# Reading an antibody interface on a THAP4-like barrel

The starting design is an antibody Fv set against a THAP4-like heme-binding beta-barrel domain-containing protein from Pentapetalae. Its heavy chain (HC) sits mainly over a short helix, while its light chain (LC) spreads across the strands. Nothing here has been assayed: all structures and effects on binding are computed predictions.

Target: MEDVTATASPDIPMHPAIAPISYLLGTWKGQGEGGFPTINSFSYVEHLNFSHSGKPFIAYTQKTWKLNSGEPMHAESGFWRPKPDGSIEVVISQSTGLVEVQSF

Starting design: VH: QVQLVQSGAEVKKPGASVKVSCKASGYTITSYGLSWVRQAPGQGLEWMGWIYPKSGYTSYNQKLQGRVTMTTDTSTSTAYMELRSLRSDDTAVYYCARTSPSGKGDDSYWGQGTLVTVSS VL: DIVMTQSPDSLAVSLGERATINCKSSQSSLLERLLKLLLTWYQQKPGQPPKLLIYWAYFRASGVPDRFSGSGSGTDFTLTISSLQAEDVAVYYCQSFYFPPGTFGQGTKLEIK

Folding the sequences together gives this model.
Amino acid sequence: MEDVTATASPDIPMHPAIAPISYLLGTWKGQGEGGFPTINSFSYVEHLNFSHSGKPFIAYTQKTWKLNSGEPMHAESGFWRPKPDGSIEVVISQSTGLVEVQSF
Amino acid sequence: QVQLVQSGAEVKKPGASVKVSCKASGYTITSYGLSWVRQAPGQGLEWMGWIYPKSGYTSYNQKLQGRVTMTTDTSTSTAYMELRSLRSDDTAVYYCARTSPSGKGDDSYWGQGTLVTVSS
Amino acid sequence: DIVMTQSPDSLAVSLGERATINCKSSQSSLLERLLKLLLTWYQQKPGQPPKLLIYWAYFRASGVPDRFSGSGSGTDFTLTISSLQAEDVAVYYCQSFYFPPGTFGQGTKLEIK
């Protein structure tokens, strides 16, 4: 597992098609509790990264770990793809082998 | 430290326009989107719109479409919200906010608020 | 067009007791786990701007006491204060950053009983 950190990179112009969802861009790090309010609750860390390369989509990764042990839990990656009709298609591959295509 | 400092209170008549400024410091304004949110006296929060300063892309609450313009001046690290054709029900405190968590944390940052009073 | 509906509109809870505030999104989405990325809780005290409490439905913001927690299932999200303290008197808002971004719930006023 890697920590996604800010690095110096070229200033790549954003494709106009991703502008409506560009508020997602960046690295998002957080800590939460799963299973709450049950007696089986646990704490975890989640890292998300949304990035672009100037093409008409946003690249997306998500990783989670248990807080105390650092045990990996869930990981997925994919693309958020604006469509000409204004909808957003999300194509995701999960570490479990599941593939999802959603549109909204 | 991240800080959003807004322009001072304004009193306007119906039909006039107001332009509220929001000076960002402690971060690069082109790195994050900014929201504008207003709150009428005794009422809840109302999202007005959002701007991504790097591209100039804006998205506005449909209720306000046609009356609001959000801009940025990256050379002064300042965002602006202009609301035109003011009505008495536009009386509110107007906030600018960087409401998305940063890459280093989970915080959001809000300006101190700007009271705009529209008296008829 | 997303509507965020909070319940109750107001709530009175004794010091030290549990307070529960609900927020329901009108968005019917098959992407439930992505909805959490868009769900945020704020606390607002009189005369102050809102303060971030919970982001991504579950995560406490920096400096928020551990008595505050968020949970959710489907389009239903909950803010819980496990042991109410006097300084928790405020109005609480949920917000969705769904498309278009930035829809707030109507708010829930929390008072000491």
């Amino acid at each position: 597992m890697e920590d996604v950190t800010a690095t110096a990179s070229p200033d790549i112009p954003m494709h106009p098609a991703i502008a409506p969802i560009s508020y997602l861009l960046g690295t998002w790090k957080g800590q939460g509790e799963g299973g709450f309010p049950t007696i089986n609750s646990f704490s975890y860390v989640e890292h998300l990264n949304f990035s672009h390369s100037g093409k008409p989509f946003i690249a997306y990764t998500q990783k989670t770990w248990k807080l105390n042990s650092g045990e990996p839990m869930h990981a997925e990656s994919g693309f958020w793809r604006p469509k000409p009709d204004g909808s957003i298609e999300v194509v995701i591959s999960q570490s479990t082998g599941l593939v999802e295509v959603q549109s909204f | 430290q991240v800080q959003l400092v807004q322009s001072g209170a304004e009193v306007k008549k119906p039909g006039a326009s107001v332009k509220v400024s929001c000076k960002a410091s402690g971060y690069t304004i082109t790195s994050y989107g900014l929201s504008w949110v207003r709150q009428a006296p005794g009422q809840g929060l109302e999202w007005m719109g959002w701007i991504y300063p790097k591209s100039g892309y804006t998205s506005y609450n449909q209720k306000l479409q046609g009356r609001v313009t959000m801009t940025t001046d990256t050379s002064t690290s300042t965002a602006y919200m202009e609301l035109r054709s003011l009505r008495s029900d536009d009386t509110a405190v107007y906030y600018c906010a960087r409401t998305s968590p940063s890459g280093k944390g989970d915080d959001s940052y809000w300006g101190q608020g700007t009271l705009v009073t529209v008296s008829s | 067009d997303i509507v965020m509906t909070q319940s109750p509109d107001s709530l009175a809870v004794s010091l030290g007791e549990r307070a529960t505030i609900n927020c329901k999104s009108s968005q019917s989405s098959l992407l439930e786990r992505l909805l959490k990325l868009l769900l945020t809780w704020y606390q607002q005290k009189p005369g102050q701007p809102p303060k971030l409490l919970i982001y991504w439905a579950y995560f406490r913001a920096s400096g928020v006491p551990d008595r505050f927690s968020g949970s959710g299932s489907g389009t239903d999200f909950t803010l819980t204060i496990s042991s109410l303290q006097a300084e928790d008197v405020a109005v609480y808002y949920c917000q969705s950053f769904y498309f278009p971004p930035g829809t707030f719930g109507q708010g829930t006023k929390l008072e000491i009983k």

Numbering is sequential along each chain. Binder residues carry HC or LC, and all others belong to the target.

HC Trp50 and HC Tyr57 cover the helix between Ala19 and Tyr23. CDR-L1 lays leucines against Leu48, Trp80 and Phe104, while LC Trp56 rests on Trp28. Each step modifies the baseline, the best design so far.

## The Tyr23 helix and the hydrophobic strands

Q: Step 1 combines HC G103A, LC L38Y and LC F59T. HC Gly103 grazes Thr27 and Lys29, LC Leu38 brushes Tyr23 and Leu24, and LC Phe59 covers Gly30 through Gly32 and Tyr44. Do these changes loosen the hold?

A: No, the predicted hold is about the same, and the baseline stays. In a shifted pose, LC Tyr38 packs against Tyr23, Leu24 and Trp28, while LC Thr59 only skims Lys29. Gained and lost packing may cancel.

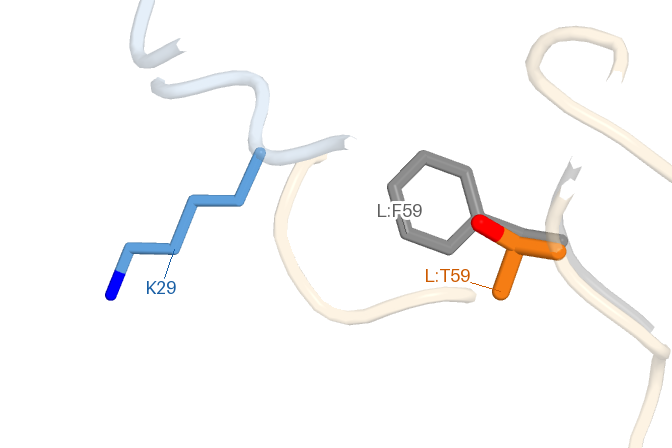
LC F59T near Lys29, with the old binder laid onto the new pose: old side chain gray, new one orange, target blue. Here and below, any dashes link polar atoms that lie close in one sampled model; only those that persist from model to model count as bonds in the text.

Q: LC Phe97 makes a backbone hydrogen bond to Tyr23. What is the binding outcome of step 2, LC F97A?

A: No meaningful shift is predicted, and the change is dropped. A backbone bond may not need the ring, but the variant's pose is too uncertain to tell.

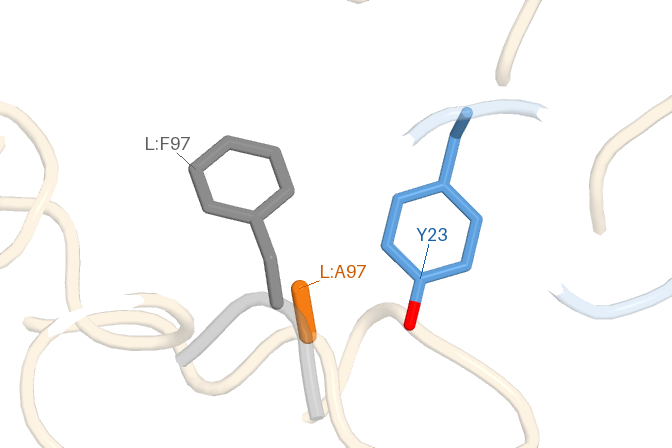
LC F97A beside Tyr23.

Q: Step 3, LC L31V, shortens a leucine lying against Val90, Gln102 and Phe104. Is this an improvement?

A: No, modelled binding is neither better nor worse, so leucine stays. Valine loses Val90 but keeps the other two and adds a backbone hydrogen bond to Gln102, perhaps an even trade.

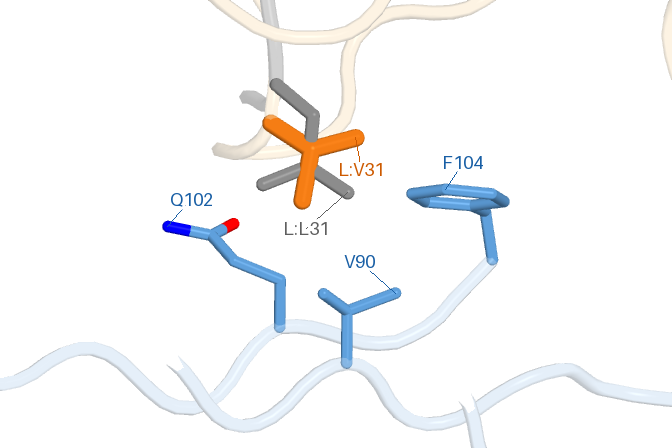
LC L31V with Val90, Gln102 and Phe104.

## Pro20 and the acidic patches

Q: HC Tyr57 rests on Ala19 and Pro20, LC Tyr58 grazes Tyr44, and LC Arg60 forms a salt bridge with Glu33. Which way does affinity move in step 4, with HC Y57D, LC Y58F and LC R60N?

A: Downward, in the prediction, and no reliable pose emerges. Placing a charge on a nonpolar patch could hurt, as could removing the salt bridge. The baseline stands.

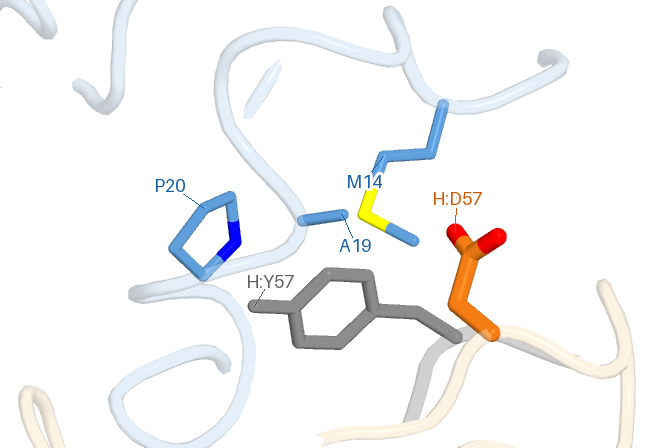
HC Y57D, laid onto the earlier pose, near Met14, Ala19 and Pro20.

Q: Step 5 brings HC Y57I, LC R33Q and LC F59M. It replaces the rings over Pro20 and the Gly30 strand, plus an arginine paired with Glu76 and Glu100. May I ask whether the hold weakens?

A: Yes, the predicted hold is reduced, and the changes are discarded. With no trustworthy pose, lost ring packing and lost charge pairing both remain possible causes.

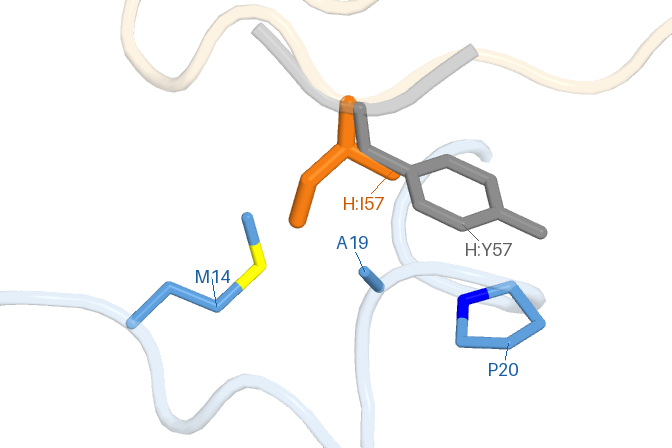
HC Y57I, laid onto the earlier pose, near Met14, Ala19 and Pro20.

Q: Step 6 makes LC R33A alone, removing that same partner of Glu76 and Glu100. What happens to binding?

A: A predicted reduction, so arginine stays. The pose is uncertain, but this isolated change suggests that the two glutamates favor a long, positive side chain.

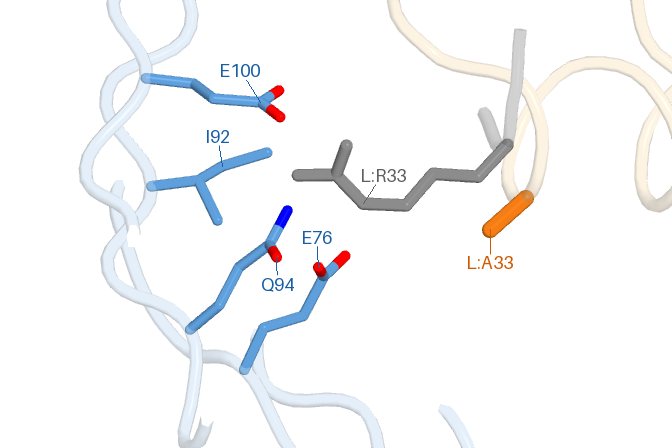
LC R33A with Glu76, Ile92, Gln94 and Glu100.

## The CDR-H3 loop

Q: HC Pro101 leans on Trp28, HC Gly103 skims Thr27 and Lys29, and LC Leu38 brushes the helix. Does step 7, with HC P101V, HC G103D and LC L38I, improve binding?

A: No, the model predicts a regression and cannot place the variant reliably. Replacing both proline and glycine may reshape the loop, though no single change can be blamed. None is kept.

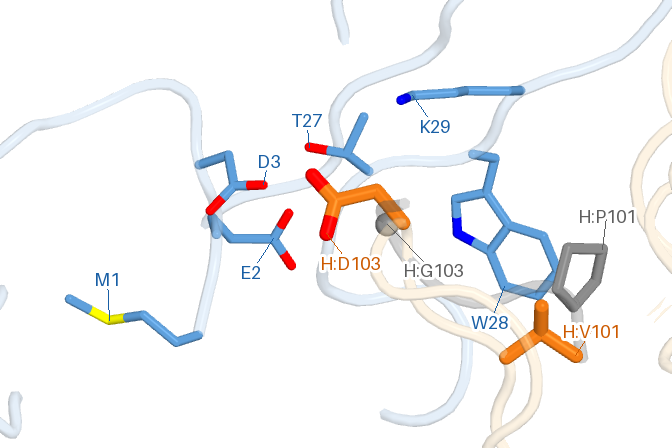
HC G103D and HC P101V with Thr27, Trp28, Lys29 and the target's N-terminus.

Q: HC Asp106 has no lasting contact with the target. Where does affinity go with step 8, HC D106E?

A: Nowhere much: predicted affinity stays put, as does the baseline. Glutamate also finds no steady partner, which probably explains why its extra length matters little.

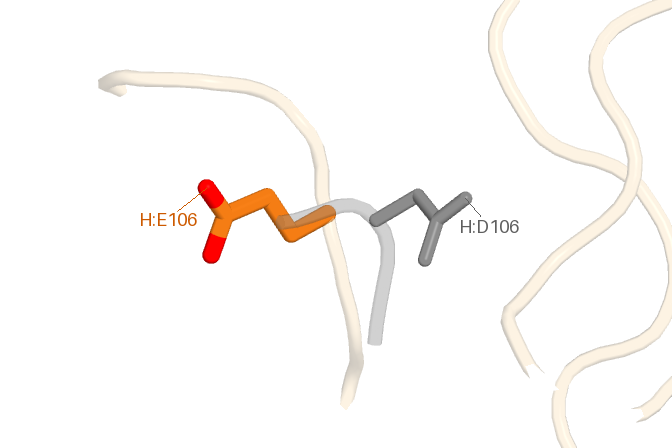
HC D106E, with the old binder laid onto the new pose and no target residue near enough to draw.

## Ser22, the Gly30 strand and CDR-L1

Q: Step 9 combines HC G33F, HC Y52N and LC F59N. HC Gly33 has no steady contact, HC Tyr52 lies against Met14, and LC Phe59 covers the Gly30 strand and Tyr44. Does the hold loosen?

A: No, the predicted hold becomes firmer, and this is the new baseline. The pose shifts, with HC Phe33 settling on Ser22 and Tyr23. HC Asn52 hydrogen-bonds to Ser22, and LC Asn59 to the backbone of Gln31. The ring plausibly fills empty space while the short amides satisfy exposed polar groups, but their shares cannot be separated.

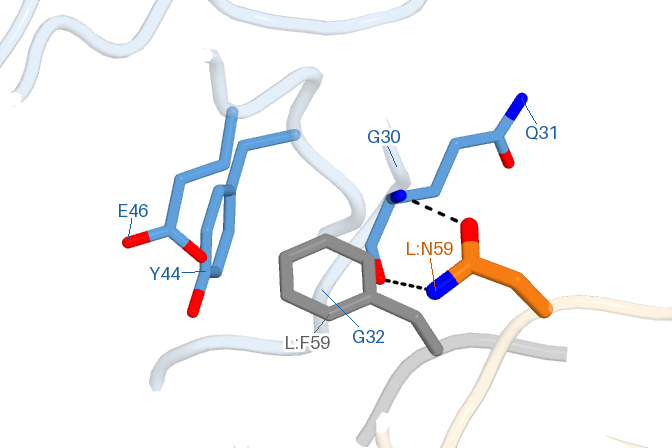
LC F59N with Gly30, Gln31, Gly32, Tyr44 and Glu46.

Q: LC Glu32 makes no consistent contact with the target. What is the outcome of step 10, LC E32Y?

A: A large predicted improvement, which is carried forward. Tyrosine has no consistent contact either, so direct contacts do not explain it. Elsewhere, LC Arg33 gains packing against Ile92, and LC Ser71 against Phe36. Removing a negative charge beside the arginine might help it settle into the acidic patch.

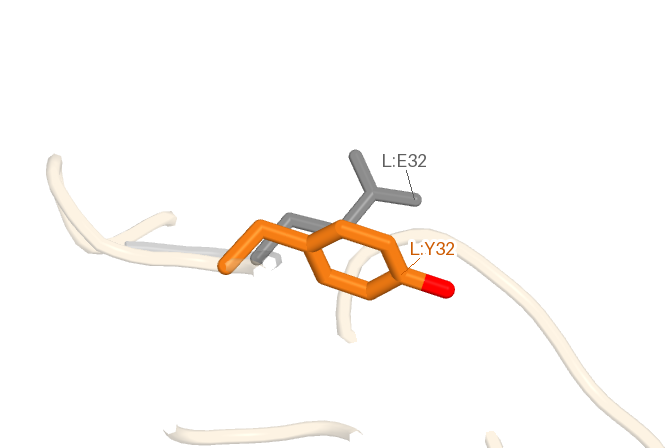
LC E32Y, with no target residue near enough to draw.

Q: HC Phe33 now rests on Tyr23, LC Tyr58 lies on Gly32, and LC Phe97 grazes Tyr23. Is step 11, with HC F33L, LC Y58E and LC F97Y, an improvement?

A: No, a large regression is predicted, and the baseline stands. HC Leu33 still meets Tyr23, LC Glu58 hydrogen-bonds to the backbone of Glu33, and LC Tyr97 makes a backbone bond to Tyr23. Yet the pose shifts, and CDR-L1 loses contacts with Ile92, Phe104 and Glu46. That displacement, or putting an acid beside Glu33, may outweigh the new bonds.

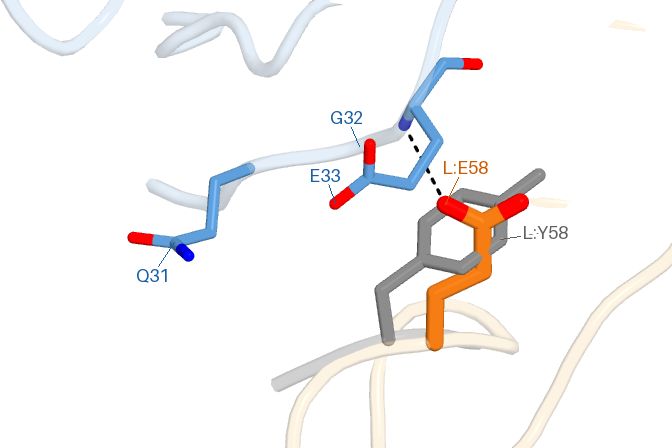
LC Y58E with Gln31, Gly32 and Glu33.

Q: Step 12 makes HC P101A, LC K36T and LC L38T. HC Pro101 brushes Tyr23, LC Lys36 bonds to Tyr44 and pairs with Glu46, and LC Leu38 presses on Tyr23 and Trp28. Which way does affinity move?

A: Upward, by prediction, and all three changes join the baseline. HC Ala101 and LC Thr38 only graze Tyr23, and LC Thr36 has no steady partner, so the contacts leave the gain unexplained. Perhaps the salt bridge barely repays the cost of stripping water from its charges.

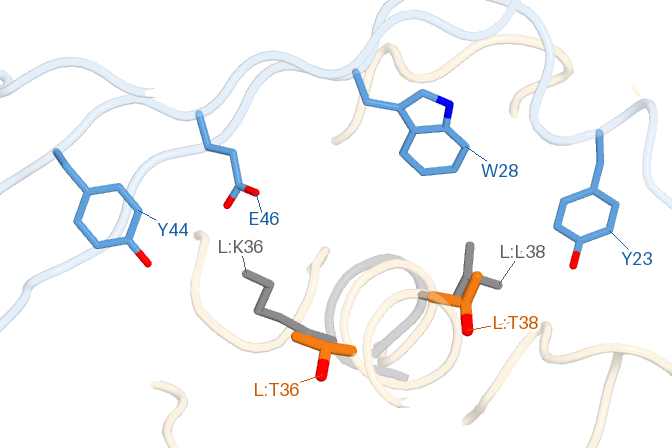
LC L38T and LC K36T with Tyr23, Trp28, Tyr44 and Glu46.

## The aromatic surface from Tyr23 to Phe104

Q: HC Phe33 and HC Tyr57 cover the helix, while LC Trp56 spans Trp28 through Gly30, Glu46 and Leu48. Does step 13, with HC F33W, HC Y57L and LC W56R, weaken the hold?

A: Yes, the predicted hold is greatly reduced, with no dependable pose, and nothing is kept. Arginine may be a poor substitute for a broad ring against Trp28 and Leu48, though either helix-facing change could contribute.

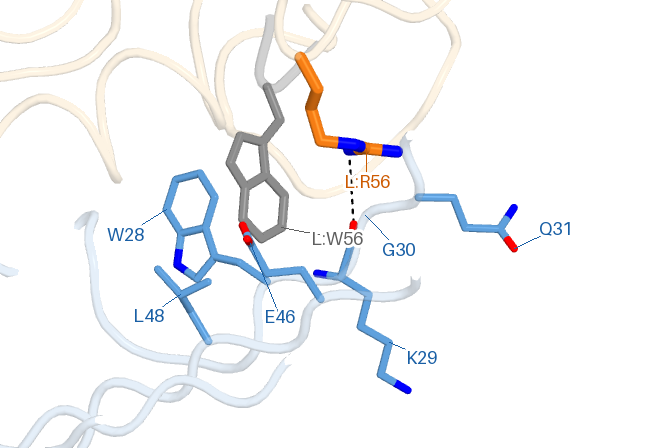
LC W56R with Trp28 through Gln31, Glu46 and Leu48.

Q: Step 14 combines HC F33P, HC S100V and LC L30Y. HC Phe33 covers Ser22 and Tyr23, HC Ser100 has no steady contact, and LC Leu30 skims Gln102. What becomes of binding?

A: A large predicted reduction, so the baseline stays. HC Pro33 keeps only Tyr23, HC Val100 reaches Trp28, and LC Tyr30 remains peripheral, while LC Arg33 loses Ile92. Proline may distort CDR-H1, and the added packing apparently fails to compensate.

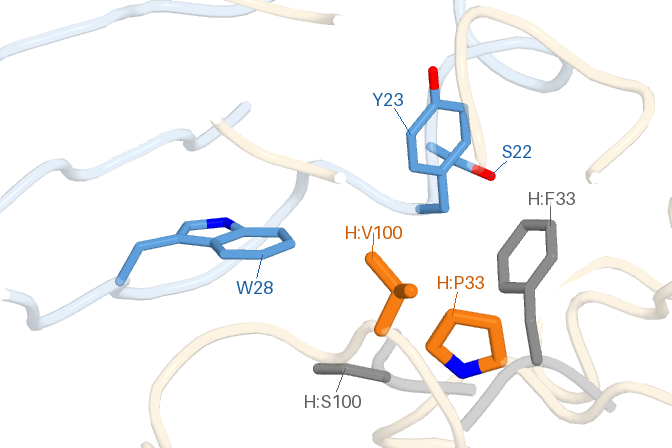
HC F33P and HC S100V with Ser22, Tyr23 and Trp28.

Q: LC Leu30 skims Gln102, LC Leu34 meets Trp80 and Phe104, and LC Leu37 nestles among Trp28, Leu48 and Phe50. Does step 15, with LC L30Y, LC L34V and LC L37K, improve binding?

A: No, the model predicts a large regression, and the leucines stay. LC Tyr30 makes only glancing contact, and LC Val34 misses Phe104. LC Lys37 pairs with Glu46 but gives up Trp28 and Phe50, and LC Arg33 again loses Ile92. A salt bridge seems poor payment for so much hydrophobic packing.

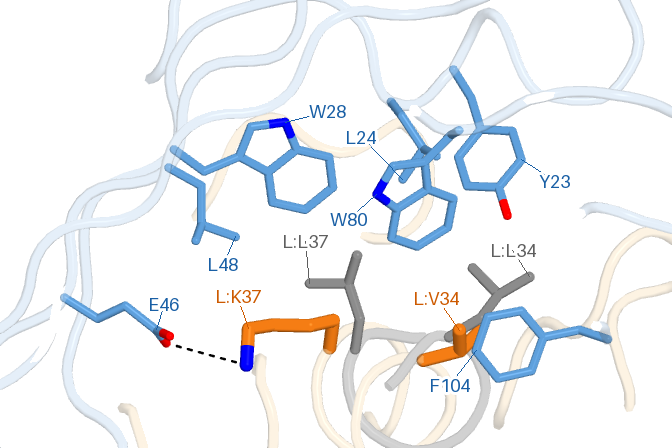
LC L37K and LC L34V with Trp28, Glu46, Leu48, Trp80 and Phe104.

Q: LC Tyr55 grazes Lys29, LC Tyr58 brushes Gln31, and LC Tyr98 lies against Phe104. Where does affinity go in step 16, with LC Y55F, LC Y58T and LC Y98D?

A: Sharply downward, in the prediction, leaving the baseline unchanged. Aspartate would be a poor partner for Phe104, but with three changes and no reliable pose, that explanation is tentative.

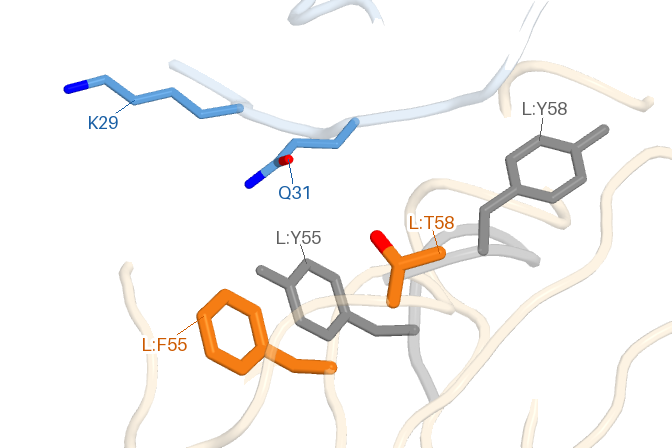
LC Y58T and LC Y55F with Lys29 and Gln31.

## The whole interface

The best design comes from step 12 and is predicted to bind far better than the start. It carries HC G33F, HC Y52N, HC P101A, LC E32Y, LC K36T, LC L38T and LC F59N.

Final design: VH: QVQLVQSGAEVKKPGASVKVSCKASGYTITSYFLSWVRQAPGQGLEWMGWINPKSGYTSYNQKLQGRVTMTTDTSTSTAYMELRSLRSDDTAVYYCARTSASGKGDDSYWGQGTLVTVSS VL: DIVMTQSPDSLAVSLGERATINCKSSQSSLLYRLLTLTLTWYQQKPGQPPKLLIYWAYNRASGVPDRFSGSGSGTDFTLTISSLQAEDVAVYYCQSFYFPPGTFGQGTKLEIK

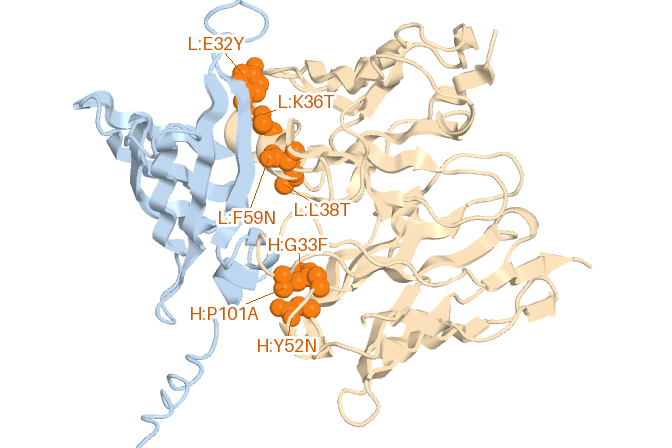
The final complex, with the target pale blue, the binder pale orange and the changed side chains as orange spheres.

What does this target want? The predictions favor aromatic cover for the helix, from HC Phe33, HC Trp50 and HC Tyr57. Across Trp28, Leu48, Trp80 and Phe104, they favor leucines at LC 31, 34 and 37, supported by the rings of LC Trp56 and LC Tyr98. LC Asn59 suits the backbone of Gln31. Most of these preferences are inferred from contacts and grouped changes.

Single changes give the clearest guidance: keep LC Arg33 facing Glu76 and Glu100, and prefer tyrosine to glutamate at LC 32. Valine is tolerated at LC 31. The predictions disfavor designs that put charges in place of hydrophobic contacts, or that gain a polar bond while giving up CDR-L1 packing on the strands.